A nanobody against a DUF721 domain-containing protein: variants and their predicted effect on binding

The target is a DUF721 domain-containing protein from Marinimicrobia bacterium, and the sequence shown may be only one domain of it. The binder is a nanobody, a single antibody domain that reaches its target mainly through three loops, CDR1, CDR2 and CDR3. Residues are numbered sequentially along each chain as shown, not by an antibody scheme.

Target sequence: MIKLSTAINQLLNNPKASHMLALGKLQNDWVNIVGQHISESTTPSKIVDGRLYIICKNPTWKTELQYQKKELLSKINQSIKIKDIILI
Starting nanobody sequence: QVQLQESGGGLVQPGGSLRLSCAASGLIHSIVAVGWFRQAPGKEREFVAMIRTLLSGTDYADSVKGRFTISRDNGKNTVYLQMDSLKPEDTAVYYCAASRRAVRTYRPAEDYDSWGQGTQVTVSS

Predicted structure:
């Protein structure tokens, strides 16, 4: 019988489960991380292999955020740990 | 559909300071960048500074780095250019510009689609 603490640690060491927890935290706090203006046209959608996929509905903002990708990554990594952002 | 009004220009001695203001009205929520340009008599208009509205990224011409600071108020209606350590070569008409379209990384004036009337800055003894 596995202790509860061991089971929790096994779940947290699973990269897919860890990414799902990080995504949930990010989605719940999205407006606080990126601000009201950005949050209205963007949605964090998935984390695959340490890369966060963000849906951006506004083509002009998508292009602007590509120009500022490093700054965006820095803001997000104050909350979670990811390697890169992919704007879709 | 965006109107821009500059203010804060004037005469100042070398080493002095001025703060320019650019007040925006109209479709201000669509603005993705605000920049300052300047034009001295007989010269081409040149880039001074810009601020991006989505993540507040800033950029400056090398000639003003460390002396000028661009900022934006919390209401996002007004952009400021704080100009410190002014030199005679800073003398120019300063124009505020705004864009509702993405602004390329090399900051060409052509990317800005709304312009103010300009405010004169004169740095002289």
């Amino acid at each position: 019988m596995i202790k509860l603490s061991t089971a929790i640690n096994q779940l947290l060491n699973n990269p897919k489960a860890s990414h799902m927890l990080a995504l949930g935290k990010l989605q719940n706090d999205w407006v606080n991380i990126v601000g009201q203006h950005i949050s209205e046209s963007t949605t964090p959608s998935k984390i695959v292999d340490g890369r966060l996929y963000i849906i951006c509905k506004n083509p002009t903002w998508k292009t602007e955020l590509q120009y500022q990708k490093k700054e965006l990554l820095s803001k997000i990594n104050q909350s979670i740990k990811i390697k890169d952002i992919i704007l879709i | 559909q965006v109107q821009l009004q500059e203010s804060g220009g004037g005469l100042v001695q070398p080493g002095g300071s001025l703060r320019l203001s650019c007040a925006a009205s109209g479709l201000i929520h669509s603005i993705v960048a605000v920049g300052w340009f300047r034009q001295a008599p007989g010269k081409e208009r040149e880039f001074v500074a810009m601020i991006r509205t989505l993540l507040s990224g800033t950029d400056y011409a090398d000639s003003v780095k460390g002396r000028f600071t661009i900022s934006r108020d919390n209401g996002k209606n007004t952009v400021y250019l704080q100009m410190d350590s002014l030199k005679p070569e800073d003398t120019a008409v300063y124009y505020c510009a705004a864009s509702r379209r993405a602004v390329r990384t090399y900051r060409p004036a052509e990317d800005y689609d709304s312009w103010g009337q300009g405010t004169q800055v004169t740095v002289s003894s």

The structures and the binding outcomes described here all come from computation; none has been measured.

The site is a helical surface of the target. Its nonpolar part includes I33, V34, I38, L65 and L72, with the aromatic residues W61 and Y67 nearby. Around these lie polar and charged residues: H37, T60, T63, E64, Q68, E71 and K75. In the starting model, the binder's CDR2 does much of the work. L54 sits against H37, I38, W61 and L65, while L55 reaches I38, L65, Q68, E71, L72 and K75. R52 forms a salt bridge with E64 and also lies against Q68. V32 in CDR1 touches E64. In CDR3, A102 contacts T63 and E64, the backbone of V103 hydrogen-bonds to E64, and T105 rests on Y67.

1. The first variant carries V32F, in CDR1. The mutation is predicted to make binding weaker, by a plain margin, so the starting design remains the best design so far. The original valine is a small nonpolar residue resting against the target's E64. With phenylalanine there, the model no longer settles on a reliable placement, so the new contacts cannot be read. A likely reason is size: the aromatic ring needs more room than valine does.

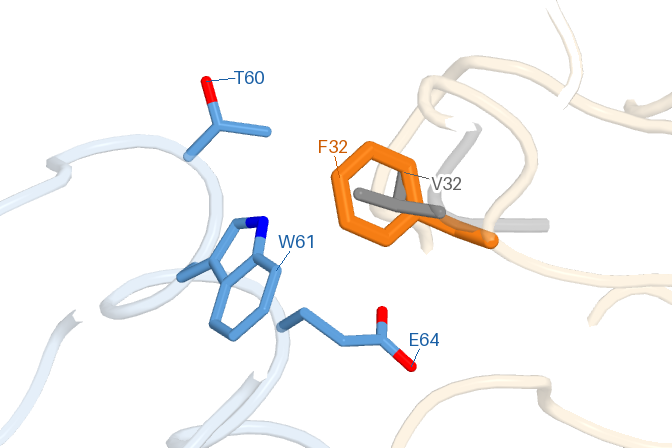
V32F in close-up, with the old side chain gray, the new one orange and target residues T60, W61 and E64 blue. Here and below, any dashes link polar atoms that lie close in one sampled model; only those that persist from model to model count as bonds in the text.

2. The next variant carries R52K, in CDR2. As far as binding the target goes, the mutation is predicted to be detrimental, again plainly, and it is not kept. R52 pairs with the target's E64 through a salt bridge and lies along Q68. Lysine keeps the positive charge, but the complex is no longer placed with confidence. This suggests that charge alone is not enough here, and that arginine's larger, flat charged group matters.

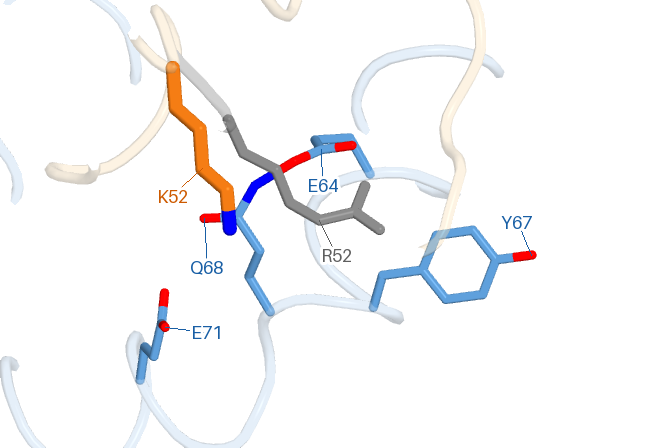
R52K in close-up, with target residues E64, Y67, Q68 and E71.

3. This variant carries V103A, in CDR3. Where the mutation is made, this binder's predicted affinity climbs by a plain margin, and the variant becomes the best design so far. The backbone of residue 103 hydrogen-bonds to the target's E64 before and after, so trimming the side chain costs nothing there. Elsewhere in the loop, Y106 gains a hydrogen bond to E64 and rests against it, while T105 loses its contact with Y67. The smaller alanine may let the loop settle more favorably over E64.

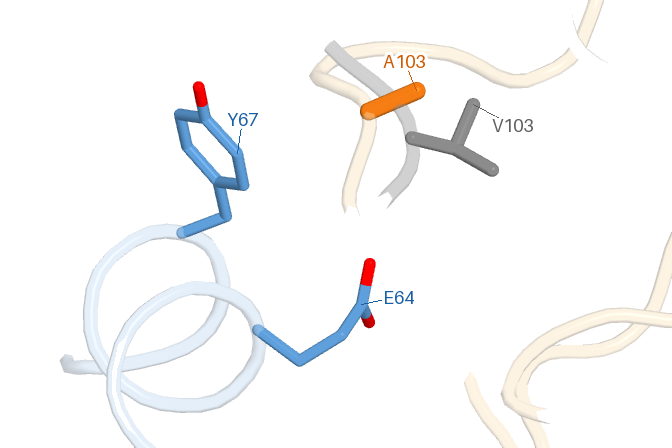
V103A in close-up, with target residues E64 and Y67.

4. On that design comes R101P, also in CDR3. The mutation is predicted to make binding much weaker, and it is dropped. R101 has only a slight contact with the target's T60, so the loss of that touch hardly accounts for so large a drop. The variant has no dependable pose to compare. Proline restricts the backbone and removes a positive charge, and either change could disturb the loop.

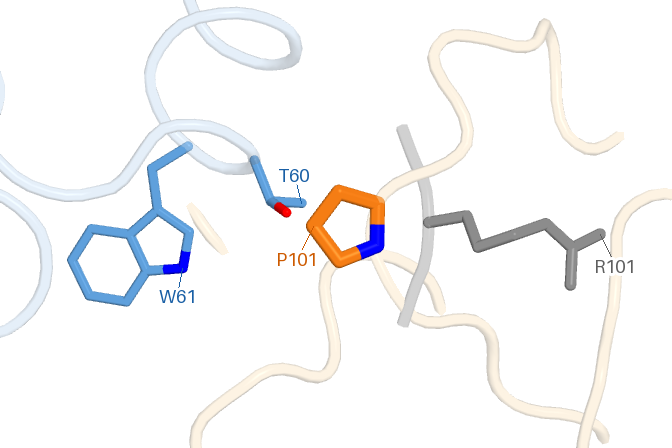
R101P in close-up, with the variant laid onto the earlier design's pose and target residues T60 and W61 drawn.

5. The next variant carries S99A, near the start of CDR3. As far as binding the target goes, the mutation is predicted to be about neutral, and the best design so far stays as it is. Neither serine nor alanine makes a lasting contact with the target. Exchanging one small side chain for another away from the interface would be expected to matter little.

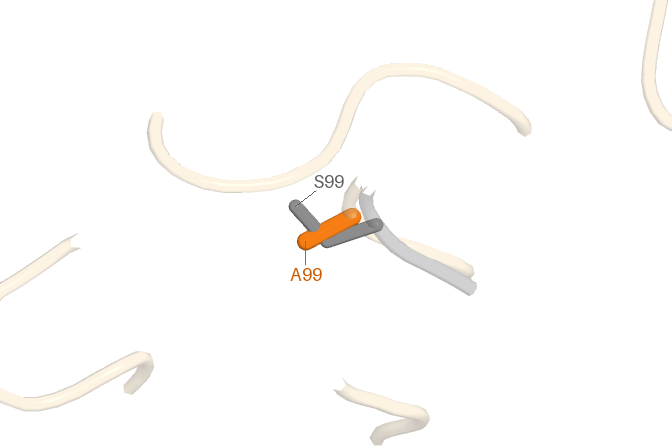
S99A in close-up, where no target residue is close enough to be drawn.

6. Three mutations come together here: G57P in CDR2, with S99A and Y106F in CDR3. Where they are made, this binder's predicted affinity climbs by a large margin, and all three are carried forward. P57 now rests against the target's Q68, which G57 only grazed. F106 lacks tyrosine's hydroxyl group, and the hydrogen bond to E64 is gone, leaving a faint contact. Residue 99 still touches nothing. In CDR1, H29 gains contact with H37, including a backbone hydrogen bond, and V32 now meets W61. L54 gives up H37 and W61, and L55 gives up I38. S99A alone was about neutral on the previous design, which points toward the other two mutations, but nothing here separates their effects.

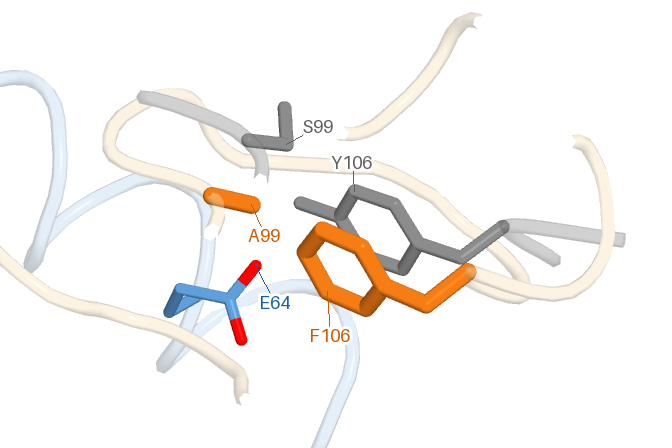
Y106F and S99A in close-up, with target residue E64.

7. The next variant carries A102P, in CDR3. The mutation is predicted to make binding no different, to a close approximation, and A102 stays. Alanine already lies against the target's T63, E64 and Y67. Proline keeps those neighbors and adds T60, but the backbone hydrogen bond from A103 to E64 disappears. The extra nonpolar contact may roughly offset the lost hydrogen bond.

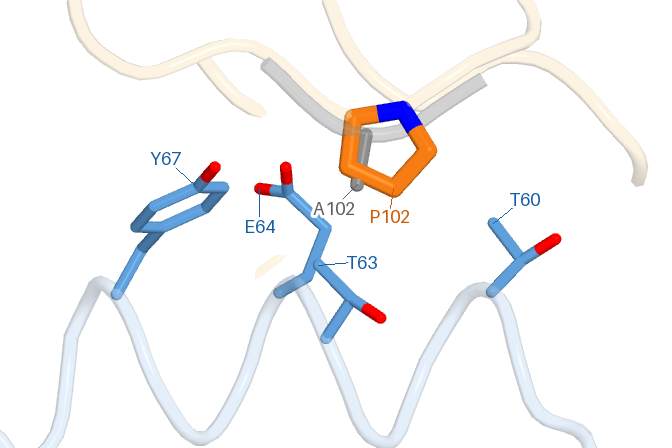
A102P in close-up, with target residues T60, T63, E64 and Y67.

8. V32F returns, now on the improved design. As far as binding the target goes, the mutation is again predicted to be plainly detrimental, and V32 is retained. This time the pose is readable. Valine touches the target's W61 and E64; phenylalanine keeps both and adds T60. The costs appear elsewhere: L54 loses a backbone hydrogen bond to Q68, P57 loses its contact with Q68, and A103 loses its backbone hydrogen bond to E64. The larger ring seems to gain local contact at the expense of the rest of the interface, which would also fit the earlier result.

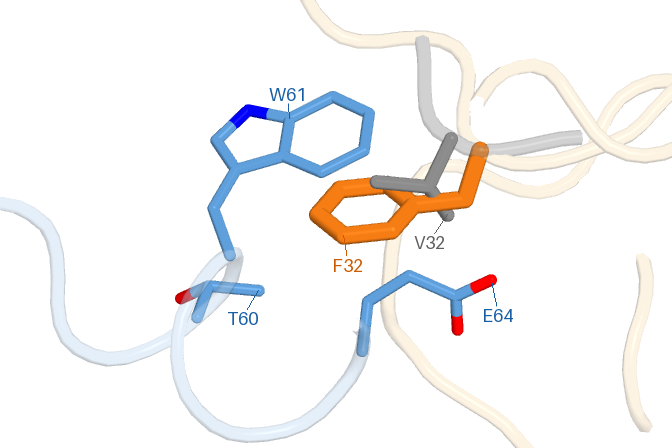
V32F on the improved design in close-up, with target residues T60, W61 and E64.

9. This variant carries P57D, in CDR2. Where the mutation is made, this binder's predicted affinity slips by a large margin, and P57 stays. Proline rests on the target's Q68, whereas aspartate only grazes it. H29 loses its backbone hydrogen bond to H37, and both V32 and T53 come away from W61. L54 picks up W61, and L55 picks up L65 and Q68, but these gains evidently do not compensate in the model. A compact nonpolar side chain has been replaced by a charged one, which probably suits this contact less well.

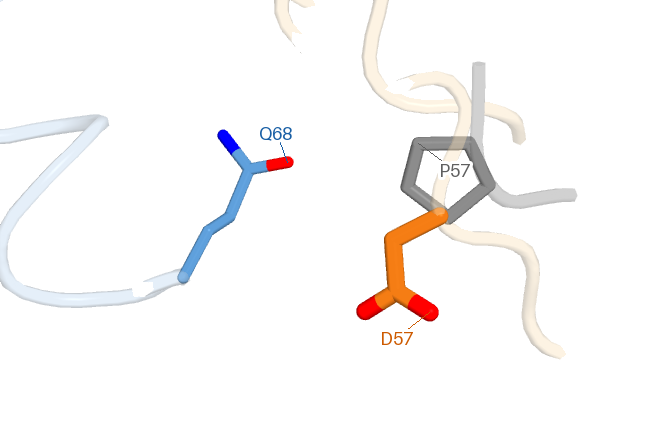
P57D in close-up, with target residue Q68.

10. The next variant carries I31T, in CDR1. The mutation is predicted to make binding much weaker, and it is not adopted. Isoleucine and threonine both have only a marginal contact with the target's W61, so the direct contact does not explain the result. The change shows up nearby: H29 loses its contact with H37 along with the backbone hydrogen bond, and L54 leaves V34. L54 gains W61, while L55 gains I38 and Q68. Isoleucine's larger nonpolar side chain may help support the loop in a way that threonine does not.

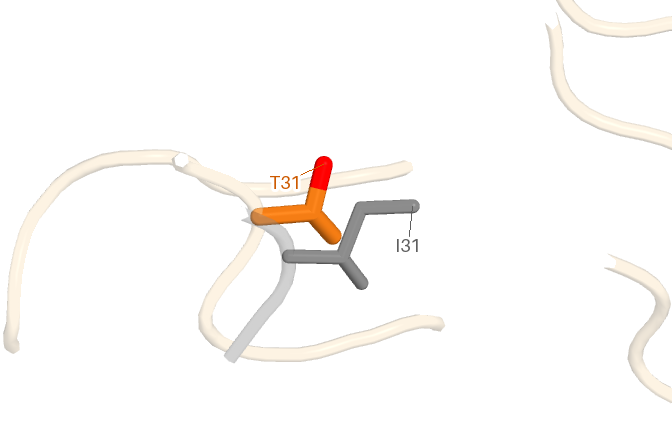
I31T in close-up, where no target residue is close enough to be drawn.

11. R104K, in CDR3, is next. As far as binding the target goes, the mutation is predicted to be about neutral, and R104 remains. Both side chains lie against the target's Y67, and no other contact changes. Both are long and positively charged, which probably explains why the exchange is tolerated.

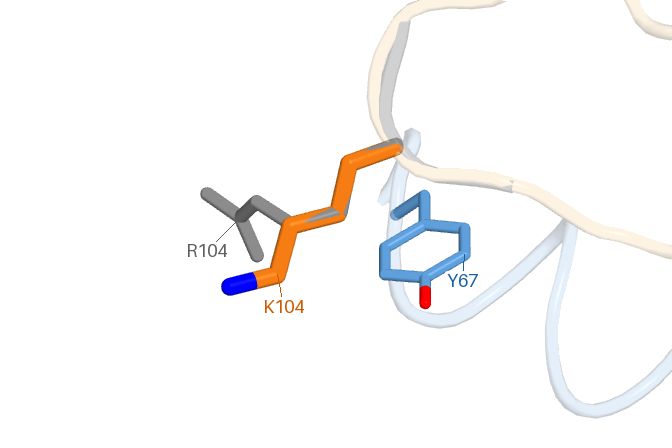
R104K in close-up, with target residue Y67.

12. The next variant carries P57E, at the CDR2 position already tested with aspartate. Where the mutation is made, this binder's predicted affinity slips by a large margin, and proline is kept. Glutamate also reduces the contact with the target's Q68 to a faint one. H29 loses H37 entirely and V32 leaves W61, while L54 gains W61 and L55 gains L65 and Q68. Glutamate is longer than aspartate but carries the same negative charge, so extra reach does not appear to rescue an acidic residue here.

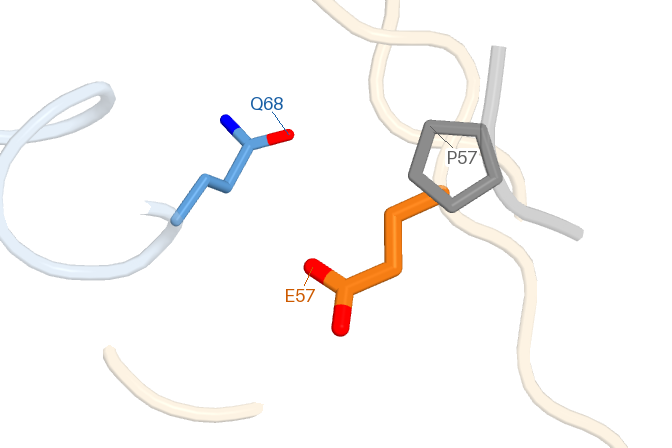
P57E in close-up, with target residue Q68.

13. Another variant combines R52Y and L55N in CDR2 with R101H in CDR3. Together they are predicted to make binding much weaker, and none is carried forward. In the best design so far, R52 has its salt bridge with the target's E64 and lies against Q68, L55 contacts I33, E71 and L72, and R101 just reaches T60. The variant yields no trustworthy pose. Tyrosine cannot replace arginine's positive charge, and asparagine is more polar than leucine, so either could contribute, but the combination does not show which mutation does the harm.

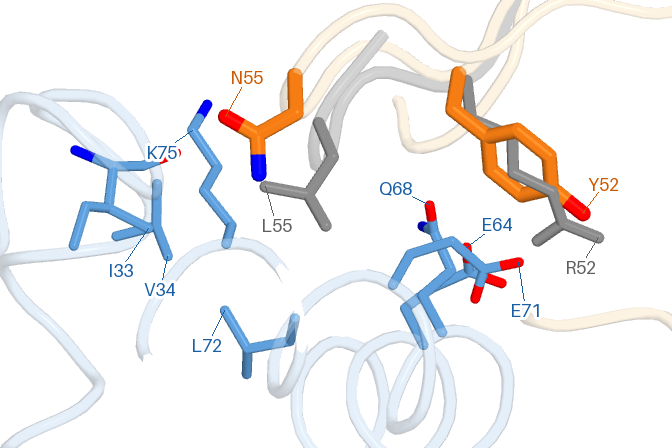
L55N and R52Y in close-up, with the variant laid onto the earlier design's pose and target residues I33, V34, E64, Q68, E71, L72 and K75 drawn.

14. The next variant carries A102F, in CDR3. As far as binding the target goes, the mutation is predicted to be plainly beneficial, and the variant becomes the best design so far. Phenylalanine lies against the same target residues as alanine did: T63, E64 and Y67. In addition, R52 now contacts Y67, and the backbone of R104 hydrogen-bonds to Y67. Against that, H29 and A103 lose their backbone hydrogen bonds to H37 and E64, and L55 leaves I33. The larger aromatic side chain probably fills this part of the interface better than alanine.

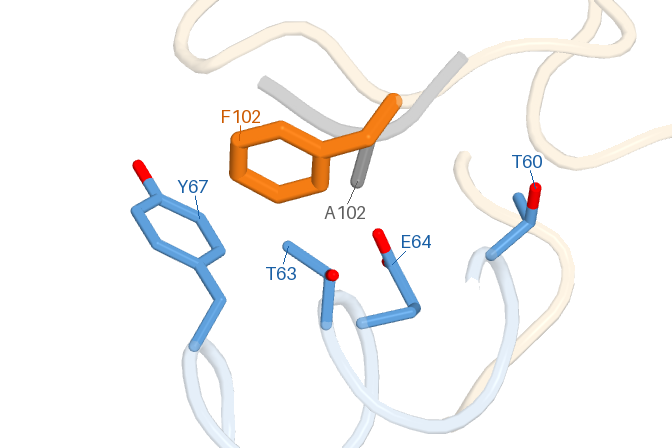
A102F in close-up, with target residues T60, T63, E64 and Y67.

15. R101N, in CDR3, follows. Where the mutation is made, this binder's predicted affinity slips by a plain margin, and R101 stays. Arginine's light touch on the target's T60 gives way to no lasting contact. That is a small loss, so the contacts explain the result only in part. Asparagine is shorter and uncharged, and the missing positive charge may matter beyond the direct contact.

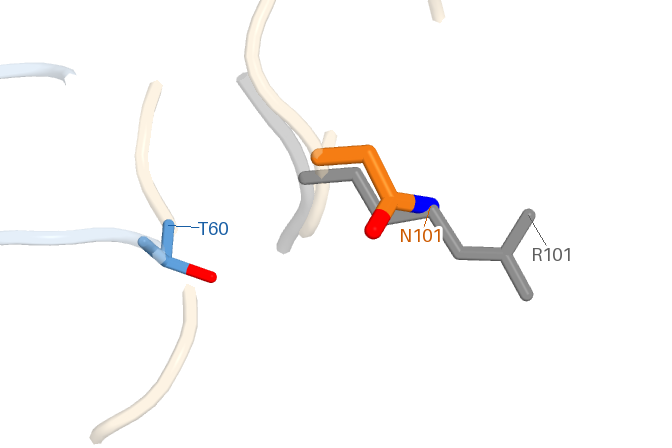
R101N in close-up, with target residue T60.

16. The next variant carries L54Y, in CDR2. The mutation is predicted to make binding much weaker, and leucine is retained. L54 sits among the target's V34, I38, E64, L65 and Q68, and its backbone hydrogen-bonds to Q68. With tyrosine, the model loses a reliable pose. The bulkier side chain, with its polar hydroxyl group, probably does not fit the space that leucine occupies.

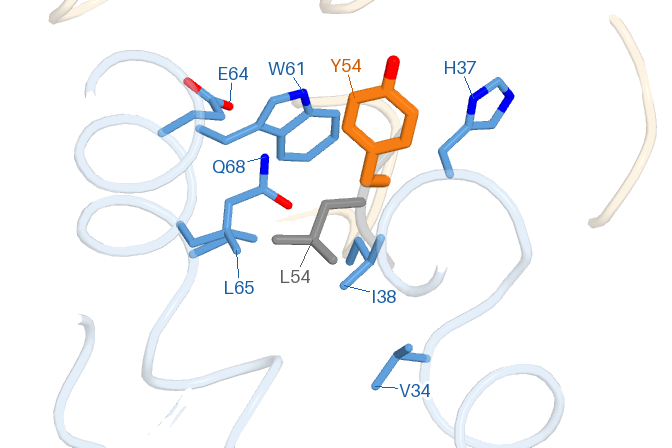
L54Y in close-up, with target residues V34, H37, I38, W61, E64, L65 and Q68.

The best design overall is the one carrying V103A, G57P, S99A, Y106F and A102F, and its predicted binding is far stronger than that of the starting design.

Final nanobody sequence: QVQLQESGGGLVQPGGSLRLSCAASGLIHSIVAVGWFRQAPGKEREFVAMIRTLLSPTDYADSVKGRFTISRDNGKNTVYLQMDSLKPEDTAVYYCAAARRFARTFRPAEDYDSWGQGTQVTVSS

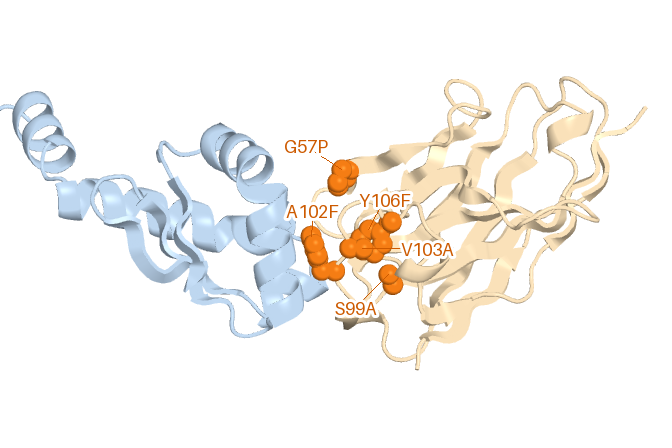
The whole final complex, with the target pale blue, the binder pale orange and the side chains that differ from the start shown as orange spheres.

What this target wants from a binder, as far as the predictions go, is a nonpolar CDR2 tip flanked by a well-placed positive charge. Position 54 favors leucine, set among V34, I38 and L65; tyrosine is disfavored. L55 lies against E71 and L72 in the final model, but its one replacement came with other mutations, so its own importance is unproven. At position 52 the predictions favor arginine, which pairs with E64, over lysine; tyrosine was tried only in combination.

Position 57 favors proline against Q68 over either acidic residue. Its advantage over glycine is less certain, because G57P arrived with other mutations. In CDR1, position 32 favors the modest size of valine beside W61 and E64, and position 31 favors isoleucine over threonine despite little direct contact.

In CDR3, position 102 favors a large aromatic side chain near T63, E64 and Y67, with alanine and proline about equal behind it. Position 103 favors alanine over valine. Arginine is the safest choice at position 101, although its contacts do not fully show why. Position 104 accepts either arginine or lysine beside Y67, and position 99 accepts serine or alanine. Whether Y106F helps by itself remains open.

The main things to avoid are added bulk at positions 32 and 54, acidic residues at position 57, and the loss of arginine at positions 52 and 101. A new local contact is not enough by itself: V32F gains one and is still predicted to bind less well, because contacts elsewhere are lost.